The starting design is a 67-residue minibinder, modelled against a pectinesterase from Eubacteriales.

Target sequence: MITVDINNNGDFTSIQEAINSLKNTSKGVTIFIKNGVYKERVEILKDNVSLIGESRDGVIITESYYANEILEDGIKRGTFRSYTFMVNANNFHATNITFKNEAGFGKMVGQAVAVYAEGDKITFKNCAMYGHQDTLFTGPLPKAEREVGGFTGPTMDAERRIVHQLYDDCYIEGEVDFIFGSAVCYFNRCTLYALDRNEKINSYYTAPSTYEESKYGYVFNKCILTGNCPKHTVSLSRPWRIYAKAVFIDCEYSDQVIEEGFCDWNKPESHETVNYFEYNGHGPGFTPSKRAAFSKQLNNLEVQAYTKEKVLGPDFN

Starting binder: FEDLSDEQIEALKLLIKLGKEKGLSDRDIITLLELFVKKGLTDKDQAKALFKHFIDFYDNYDDDQYY

Backbone model:
Amino acid sequence: MITVDINNNGDFTSIQEAINSLKNTSKGVTIFIKNGVYKERVEILKDNVSLIGESRDGVIITESYYANEILEDGIKRGTFRSYTFMVNANNFHATNITFKNEAGFGKMVGQAVAVYAEGDKITFKNCAMYGHQDTLFTGPLPKAEREVGGFTGPTMDAERRIVHQLYDDCYIEGEVDFIFGSAVCYFNRCTLYALDRNEKINSYYTAPSTYEESKYGYVFNKCILTGNCPKHTVSLSRPWRIYAKAVFIDCEYSDQVIEEGFCDWNKPESHETVNYFEYNGHGPGFTPSKRAAFSKQLNNLEVQAYTKEKVLGPDFN
Amino acid sequence: FEDLSDEQIEALKLLIKLGKEKGLSDRDIITLLELFVKKGLTDKDQAKALFKHFIDFYDNYDDDQYY
């Protein structure tokens, strides 16, 4: 088993050097990462890689790249080149690791991605993800950009296909659109923490760009929706694209969630196309009688379509 | 912040002063100081340039930019 230790008591002192040493990963490869602060960008481009941290809070992968940064050629970095950690591969697993983008609030730096997850059968278990605007990108990108060059980055030309990701027992923190993208994702027992950015309309937990042909988008099962924001200032979702799907099952809602629950991003046509669903919510932010008219409270039969196995498919494991 | 030069310290003091004069929150000022250090900047001219770039963006920030 390959080991990484920043204190030089392993096979490598850098996570990326360990990844770069991999040749054939077809049978699966595990890298064990000892506690430490790894200030490096990490890119995983080979399938079947597993990262295991010594402890979630002790293994920290961090950088501070941000979208508003002017590069040497005079061009802004942009959202999709701002990541700390990228997986662009299938059958990836990470356990017991903290991922950070420390660039700061979007009003100051623009988007700054901590985790850029693109591929099928991706799992993050007992991980933490810290950022501000756009913390977690769940690729692929939308089928078409709205602004020329808006998708500049490593996967801009990648196939727009339906992919599946599991986030199990994770902590995810951010402010504007801090979970966004087109992947089918099952978030199981995760804590989502919305940061107060001192605005009247504060934060947005999610901004899915779910493809029209996809039956599922984001499903949040037994998640805690919390943060440090003022009462009624945080939206559960707004549609980056009009077929956005975000379903919240057995979730606990803090009082910072807006009574309408969901925002339409000034896209009234999305009222006919989104799947903004809830089932059996709890807490002061769960106000089913006050939800936006384009949302829906599922009944006991309807919710049965949203089991982990159905959302992620029979071949996920 | 532990191994900062006298020139860097004076530049950081300038950033604090400019941030307070602009009315930025303590949180925003701290982020600006951290960006100065992380980018390896060293003098007051670089601090002023960083501050101007930040303020130009900050005053025009629009979180609806991508849709």

Every structure and outcome here reflects a computed view of the interface, and none comes from a laboratory measurement.

The binder lays its second and third helices against the target, gathering D28, L32, F54, F57 and Y58 around the target's M108. Polar links flank this cluster: binder R27, K38 and H53 hydrogen bond to target D196, S64 and N68, respectively, and binder K39 pairs with target E69. The binder then continues as a tail, in which Y61 rests on target G106 and K107, while D63 and D64 form salt bridges with target R197 and R238. Each step edits the best design so far, called the incumbent, and is judged against it.

Step 1 is F57G+D64N, and predicted binding worsens. In the incumbent, the ring of binder F57 lies against target N68 and the stretch from K107 to G110, while D64 pairs with target R238. Glycine removes the ring and tends to loosen a helix, and asparagine removes the charge. Either loss could matter, but the variant cannot be placed reliably on the target, so its contacts are unknown.

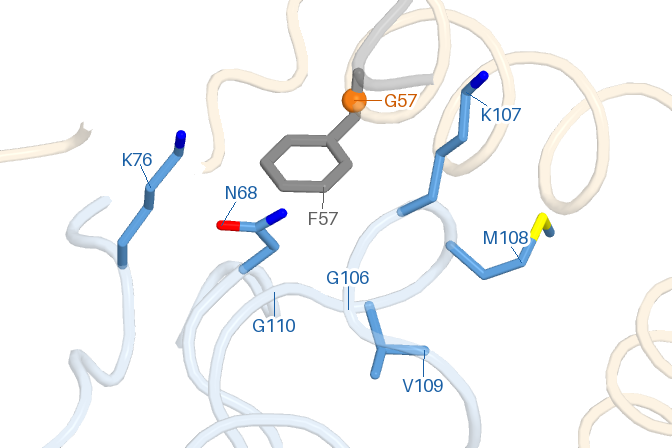
F57G beside target N68 and K107 to G110, with the old side chain in gray, the new one in orange and target residues in blue. Throughout, dashed lines are the polar contacts of just the one model drawn; the discussion ignores those that don't recur across predictions.

In step 2, F54Y+Q65R makes the modelled interaction far weaker than the incumbent's. Binder F54, on the third helix, sits against target M108, whereas Q65 in the tail has no lasting partner. A hydroxyl may be costly in that greasy cluster, although the variant's position is uncertain and the new arginine could share the blame.

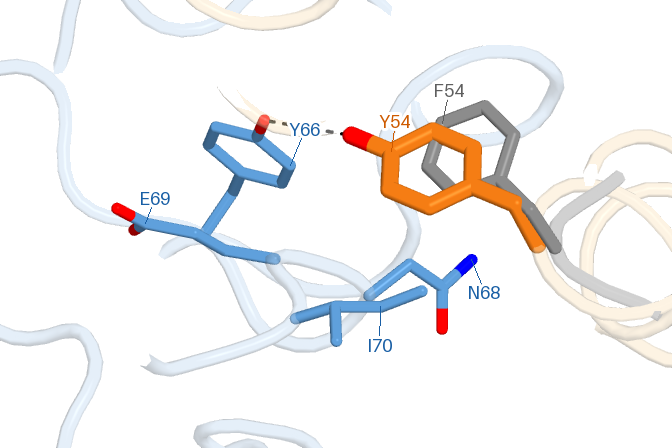
F54Y near target Y66, N68, E69 and I70, with the old binder superimposed on the new pose.

The variant in step 3, L35V+Y61D, is predicted to associate far less readily than the incumbent. Binder L35 only grazes target Y66, A103 and V109, but Y61 covers G106 and K107 and hydrogen bonds to Q133. Aspartate has neither the breadth nor the reach of tyrosine, which makes it the likelier culprit. There is no dependable structure to confirm this.

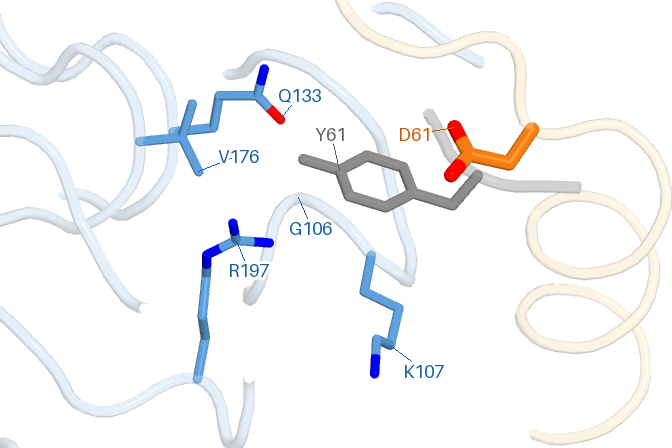
Y61D among target G106, K107, Q133 and V176.

With L35S+Y61F in step 4, the design likely ranks below the incumbent in predicted binding. Phenylalanine keeps a ring that could cover target G106 and K107, but lacks the hydroxyl for bonding to Q133. Serine, meanwhile, puts a small polar group on the second helix beside mostly nonpolar target residues. The pose is again uncertain, and the two effects cannot be separated.

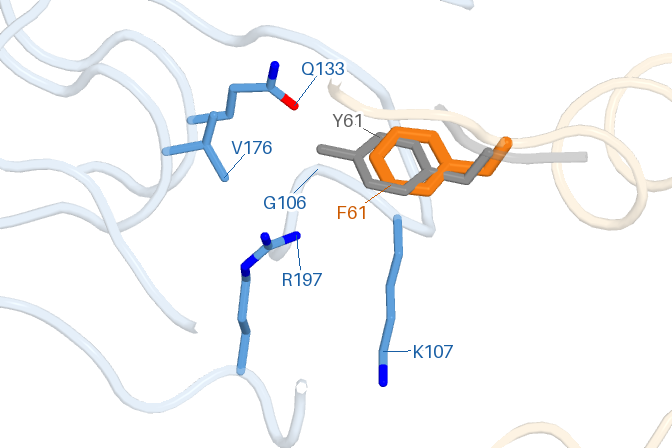
Y61F with target G106, K107 and Q133 nearby.

What K38R+D63E produces in step 5 is tighter predicted binding. Binder R38 keeps the hydrogen bond to target S64 and now also leans on that residue, despite the nearby positive charge of the target's K39. E63 does what aspartate did, touching target V176, pairing with R197 and making a backbone hydrogen bond to R238. Farther along the tail, binder Y66 gains contact with target R146 and K267. Both edits preserve charge while adding reach, which may let the binder settle more comfortably. The pair is carried forward.

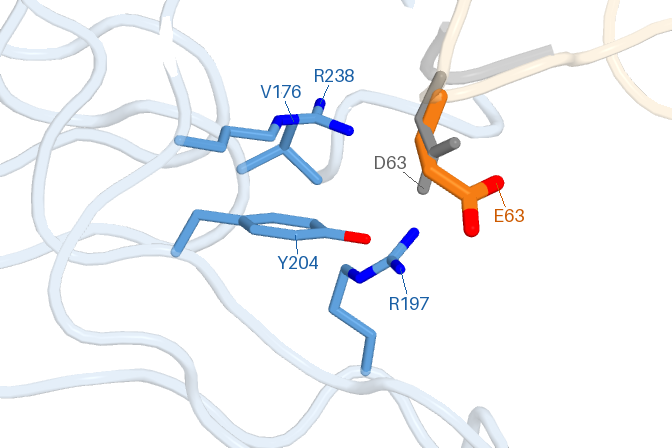
D63E alongside target V176, R197, Y204 and R238.

Taken together, the edits of step 6, Y58W+Y61D, appear to disfavor binding strongly in the prediction. Binder Y58 lies on target K107 and M108, where tryptophan would need more room, and aspartate again takes away the ring that covers G106 and K107. No trustworthy pose emerges. Large losses with different partner edits cast suspicion on Y61D, without clearing Y58W.

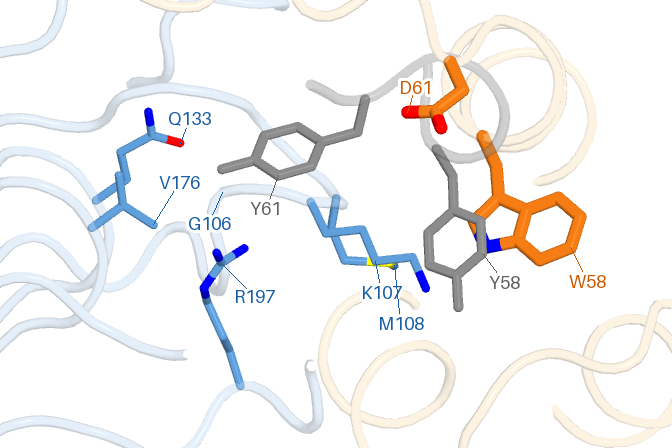
Y58W and Y61D around target G106, K107, M108 and Q133.

Step 7 brings F57I+D64F, and computed binding worsens sharply. Branched isoleucine is unlikely to match the flat face that F57 offers target K107 to G110. Phenylalanine at binder position 64 cannot keep the salt bridge to target R238. These readings rest on the old contacts, since the variant has no well-defined placement, and as in step 1 both positions change at once.

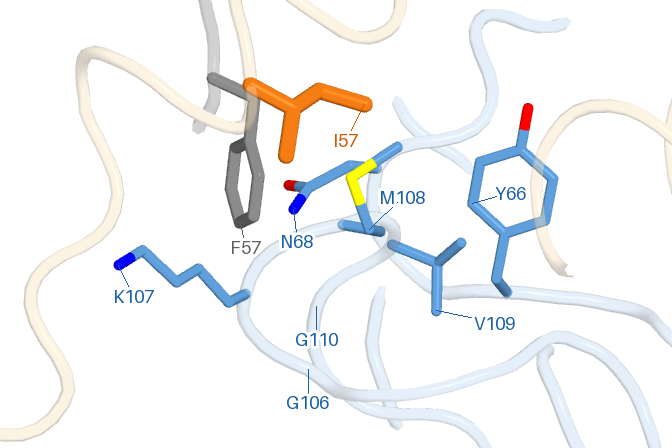
F57I next to target N68, K107, M108 and V109.

In step 8, T31S+Y67K makes the predicted interaction stronger than the incumbent's. The binder's terminal tyrosine lay against target T79, F80, Q111, G150 and F151. Lysine instead forms salt bridges with target D134 and D177 and runs alongside F180, W240 and W265. Acids bordered by aromatic rings suit lysine, whose charged tip sits on a hydrocarbon stem, so this plausibly explains much of the gain. However, binder S31 also settles against target M108, which threonine only brushed, and E63 gains a salt bridge to target R238. Both edits enter the incumbent.

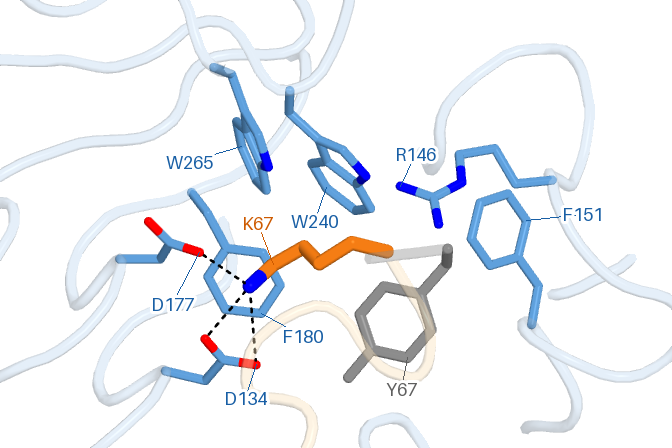
Y67K amid target D134, D177, F180, W240 and W265.

The E63D+K67Y variant of step 9 is expected to associate much less readily than the incumbent. The shorter D63 still pairs with target R197 but loses the salt bridge to R238. Y67 finds target T79, F80, F151 and W240 and hydrogen bonds to D134, yet cannot offer the target's acids a positive charge. Aromatic packing seems a poor exchange for the tail's lost ion pairs.

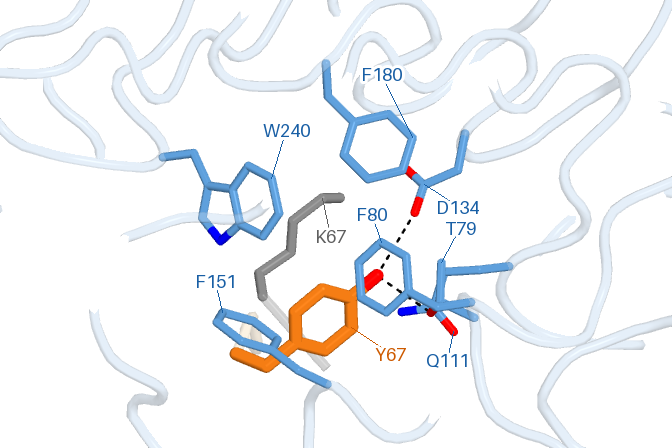
K67Y with target T79, F80, D134, F151 and W240.

With L35V+F54M in step 10, the design likely ranks above the incumbent in computed binding. Binder L35 rested on target Y66, whereas the smaller valine only skims Y66 and V109. M54 keeps the contact that phenylalanine made with target M108. A flexible methionine may fit this cluster more easily, but the contacts do not explain the gain. Both edits are kept, and the tolerance of valine here adds to the case against Y61D in step 3.

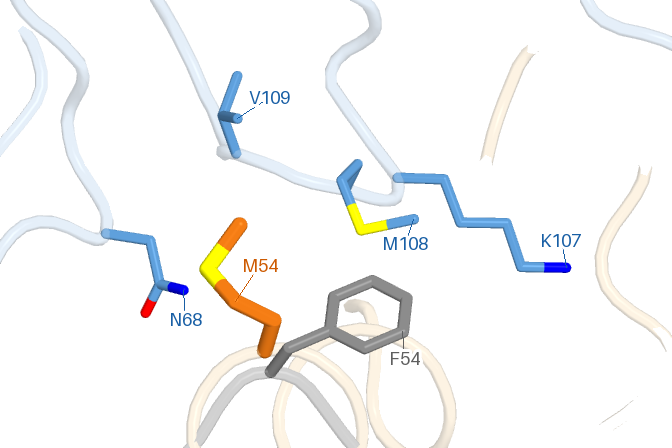
F54M beside target N68, K107, M108 and V109.

What D28Y+M54Y produces in step 11 is far weaker predicted binding. Binder position 28 leaves target M108 for F105, K107 and R197, while Y54 touches both M108 and V109. Other contacts appear too, but binder R27 loses its hydrogen bond to the backbone of target D196, and binder K39 its salt bridge with E69. The bulkier rings may shift the helices at the expense of established polar links, a reminder that new contacts need not mean a better fit.

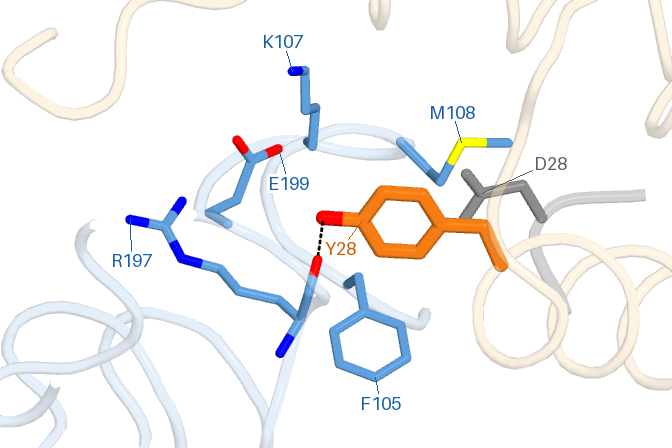
D28Y near target F105, K107, M108 and R197.

As a pair, R38F+F57H in step 12 appears roughly neutral for predicted binding. F38 gives up arginine's hydrogen bond to the backbone of target E102 and lies against the target's K39, S64 and Y65. H57 retains packing with target N68, M108 and V109 and adds hydrogen bonds to the backbone of G106, K107 and G110. A flat, polar ring thus seems able to stand in for phenylalanine, though the edits could be offsetting each other. The incumbent stays.

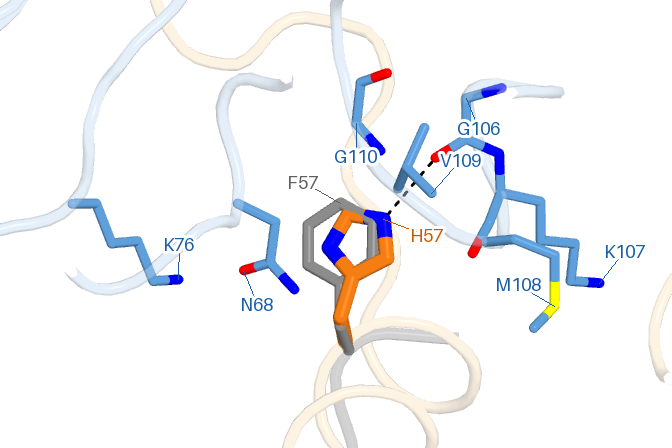
F57H facing target N68 and the G106 to G110 segment.

Step 13 is R38E+F57D, with which modelled binding worsens. Binder E38 forms a salt bridge with the target's K39 but also approaches the like charge of the target's E63. D57 keeps contact with target N68 and pairs with K76, abandoning K107 to G110. The new ion pairs apparently fail to repay these costs. Like glycine and isoleucine, aspartate lacks the ring that position 57 seems to prefer.

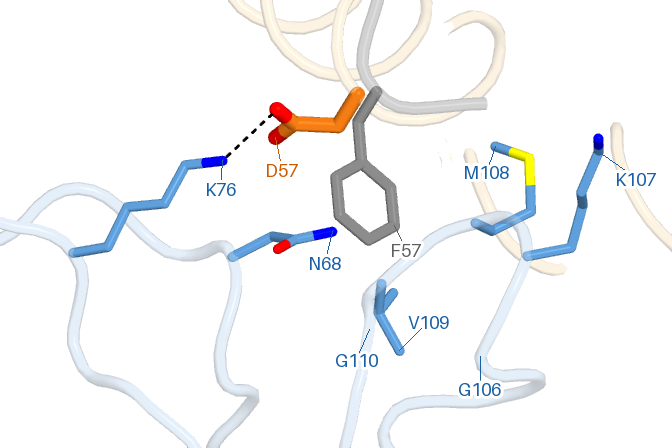
F57D among target N68, K76, M108 and V109.

In step 14, H53R+K67Y leaves the computed interaction weaker than the incumbent's. R53 preserves histidine's hydrogen bonds to target N68 and its contact with I70, but brings a positive charge near target K76. Y67 again trades the salt bridges with target D134 and D177 for packing around F80 and F151, and binder E63 loses its ion pair with R238. This agrees with step 9 in favoring lysine, although repulsion at position 53 may contribute.

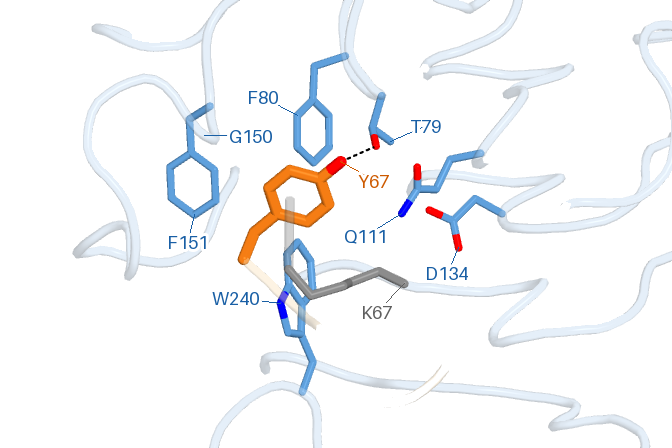
K67Y alongside target F80, Q111, D134, F151 and W240.

The S31V+Q65E variant of step 15 is predicted to associate less readily than the incumbent. Valine, like serine, only brushes the target around A103, M108 and V109, and E65 keeps the backbone hydrogen bond to target Q111. Elsewhere, binder R38 loses its bond to the backbone of target E102. So little changes at the edited sites that the cause remains unclear.

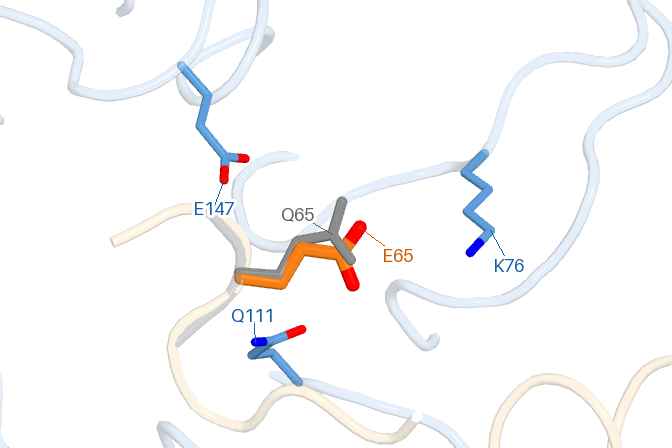
Q65E with target K76, Q111 and E147.

With M54Y+Y58W in step 16, the design likely ranks far below the incumbent in predicted binding. Y54 keeps target M108, adds V109, and both touches and hydrogen bonds to target Y66. W58 covers target K107 and M108 as tyrosine did, while binder R38 loses its bond to E102. Crowding around M108 is a possible cause, though the contacts do not show it. Every variant with Y54 fares far worse, whatever edit accompanies it.

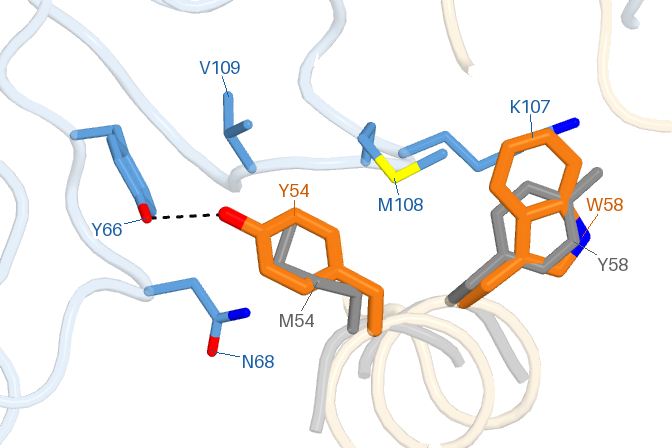
M54Y and Y58W around target Y66, K107, M108 and V109.

The best design overall is the incumbent from step 10, which carries T31S+L35V+K38R+F54M+D63E+Y67K. Its interface is modelled with confidence, and its predicted binding is far better than that of the start.

Final binder: FEDLSDEQIEALKLLIKLGKEKGLSDRDIISLLEVFVRKGLTDKDQAKALFKHMIDFYDNYDEDQYK

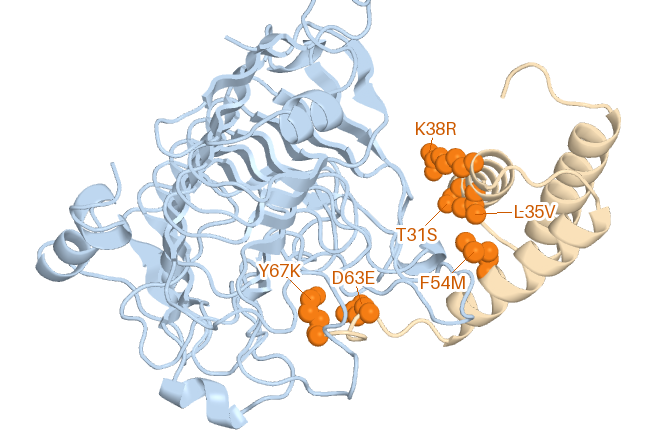
The whole final complex, with the target in pale blue, the binder in pale orange and side chains that differ from the start as orange spheres.

Against this target, the predictions favor close packing around M108 combined with a tail of well-placed charges, though paired edits make each single-position preference an inference. On the binder's helices, they favor methionine at 54, a flat ring such as phenylalanine or perhaps histidine at 57, and tyrosine at 58, with small serine and valine accepted at 31 and 35. Binder R27, R38, K39 and H53 supply the surrounding polar links. In the tail, they favor tyrosine at 61 to cover target G106 and K107 and reach Q133, glutamate at 63 and aspartate at 64 facing the target's arginines, and lysine at 67 to meet target D134 and D177. They argue against tyrosine at 54 or 67, extra bulk at 28 or 58, losing the ring at 57 or 61, and giving up the tail's salt bridges.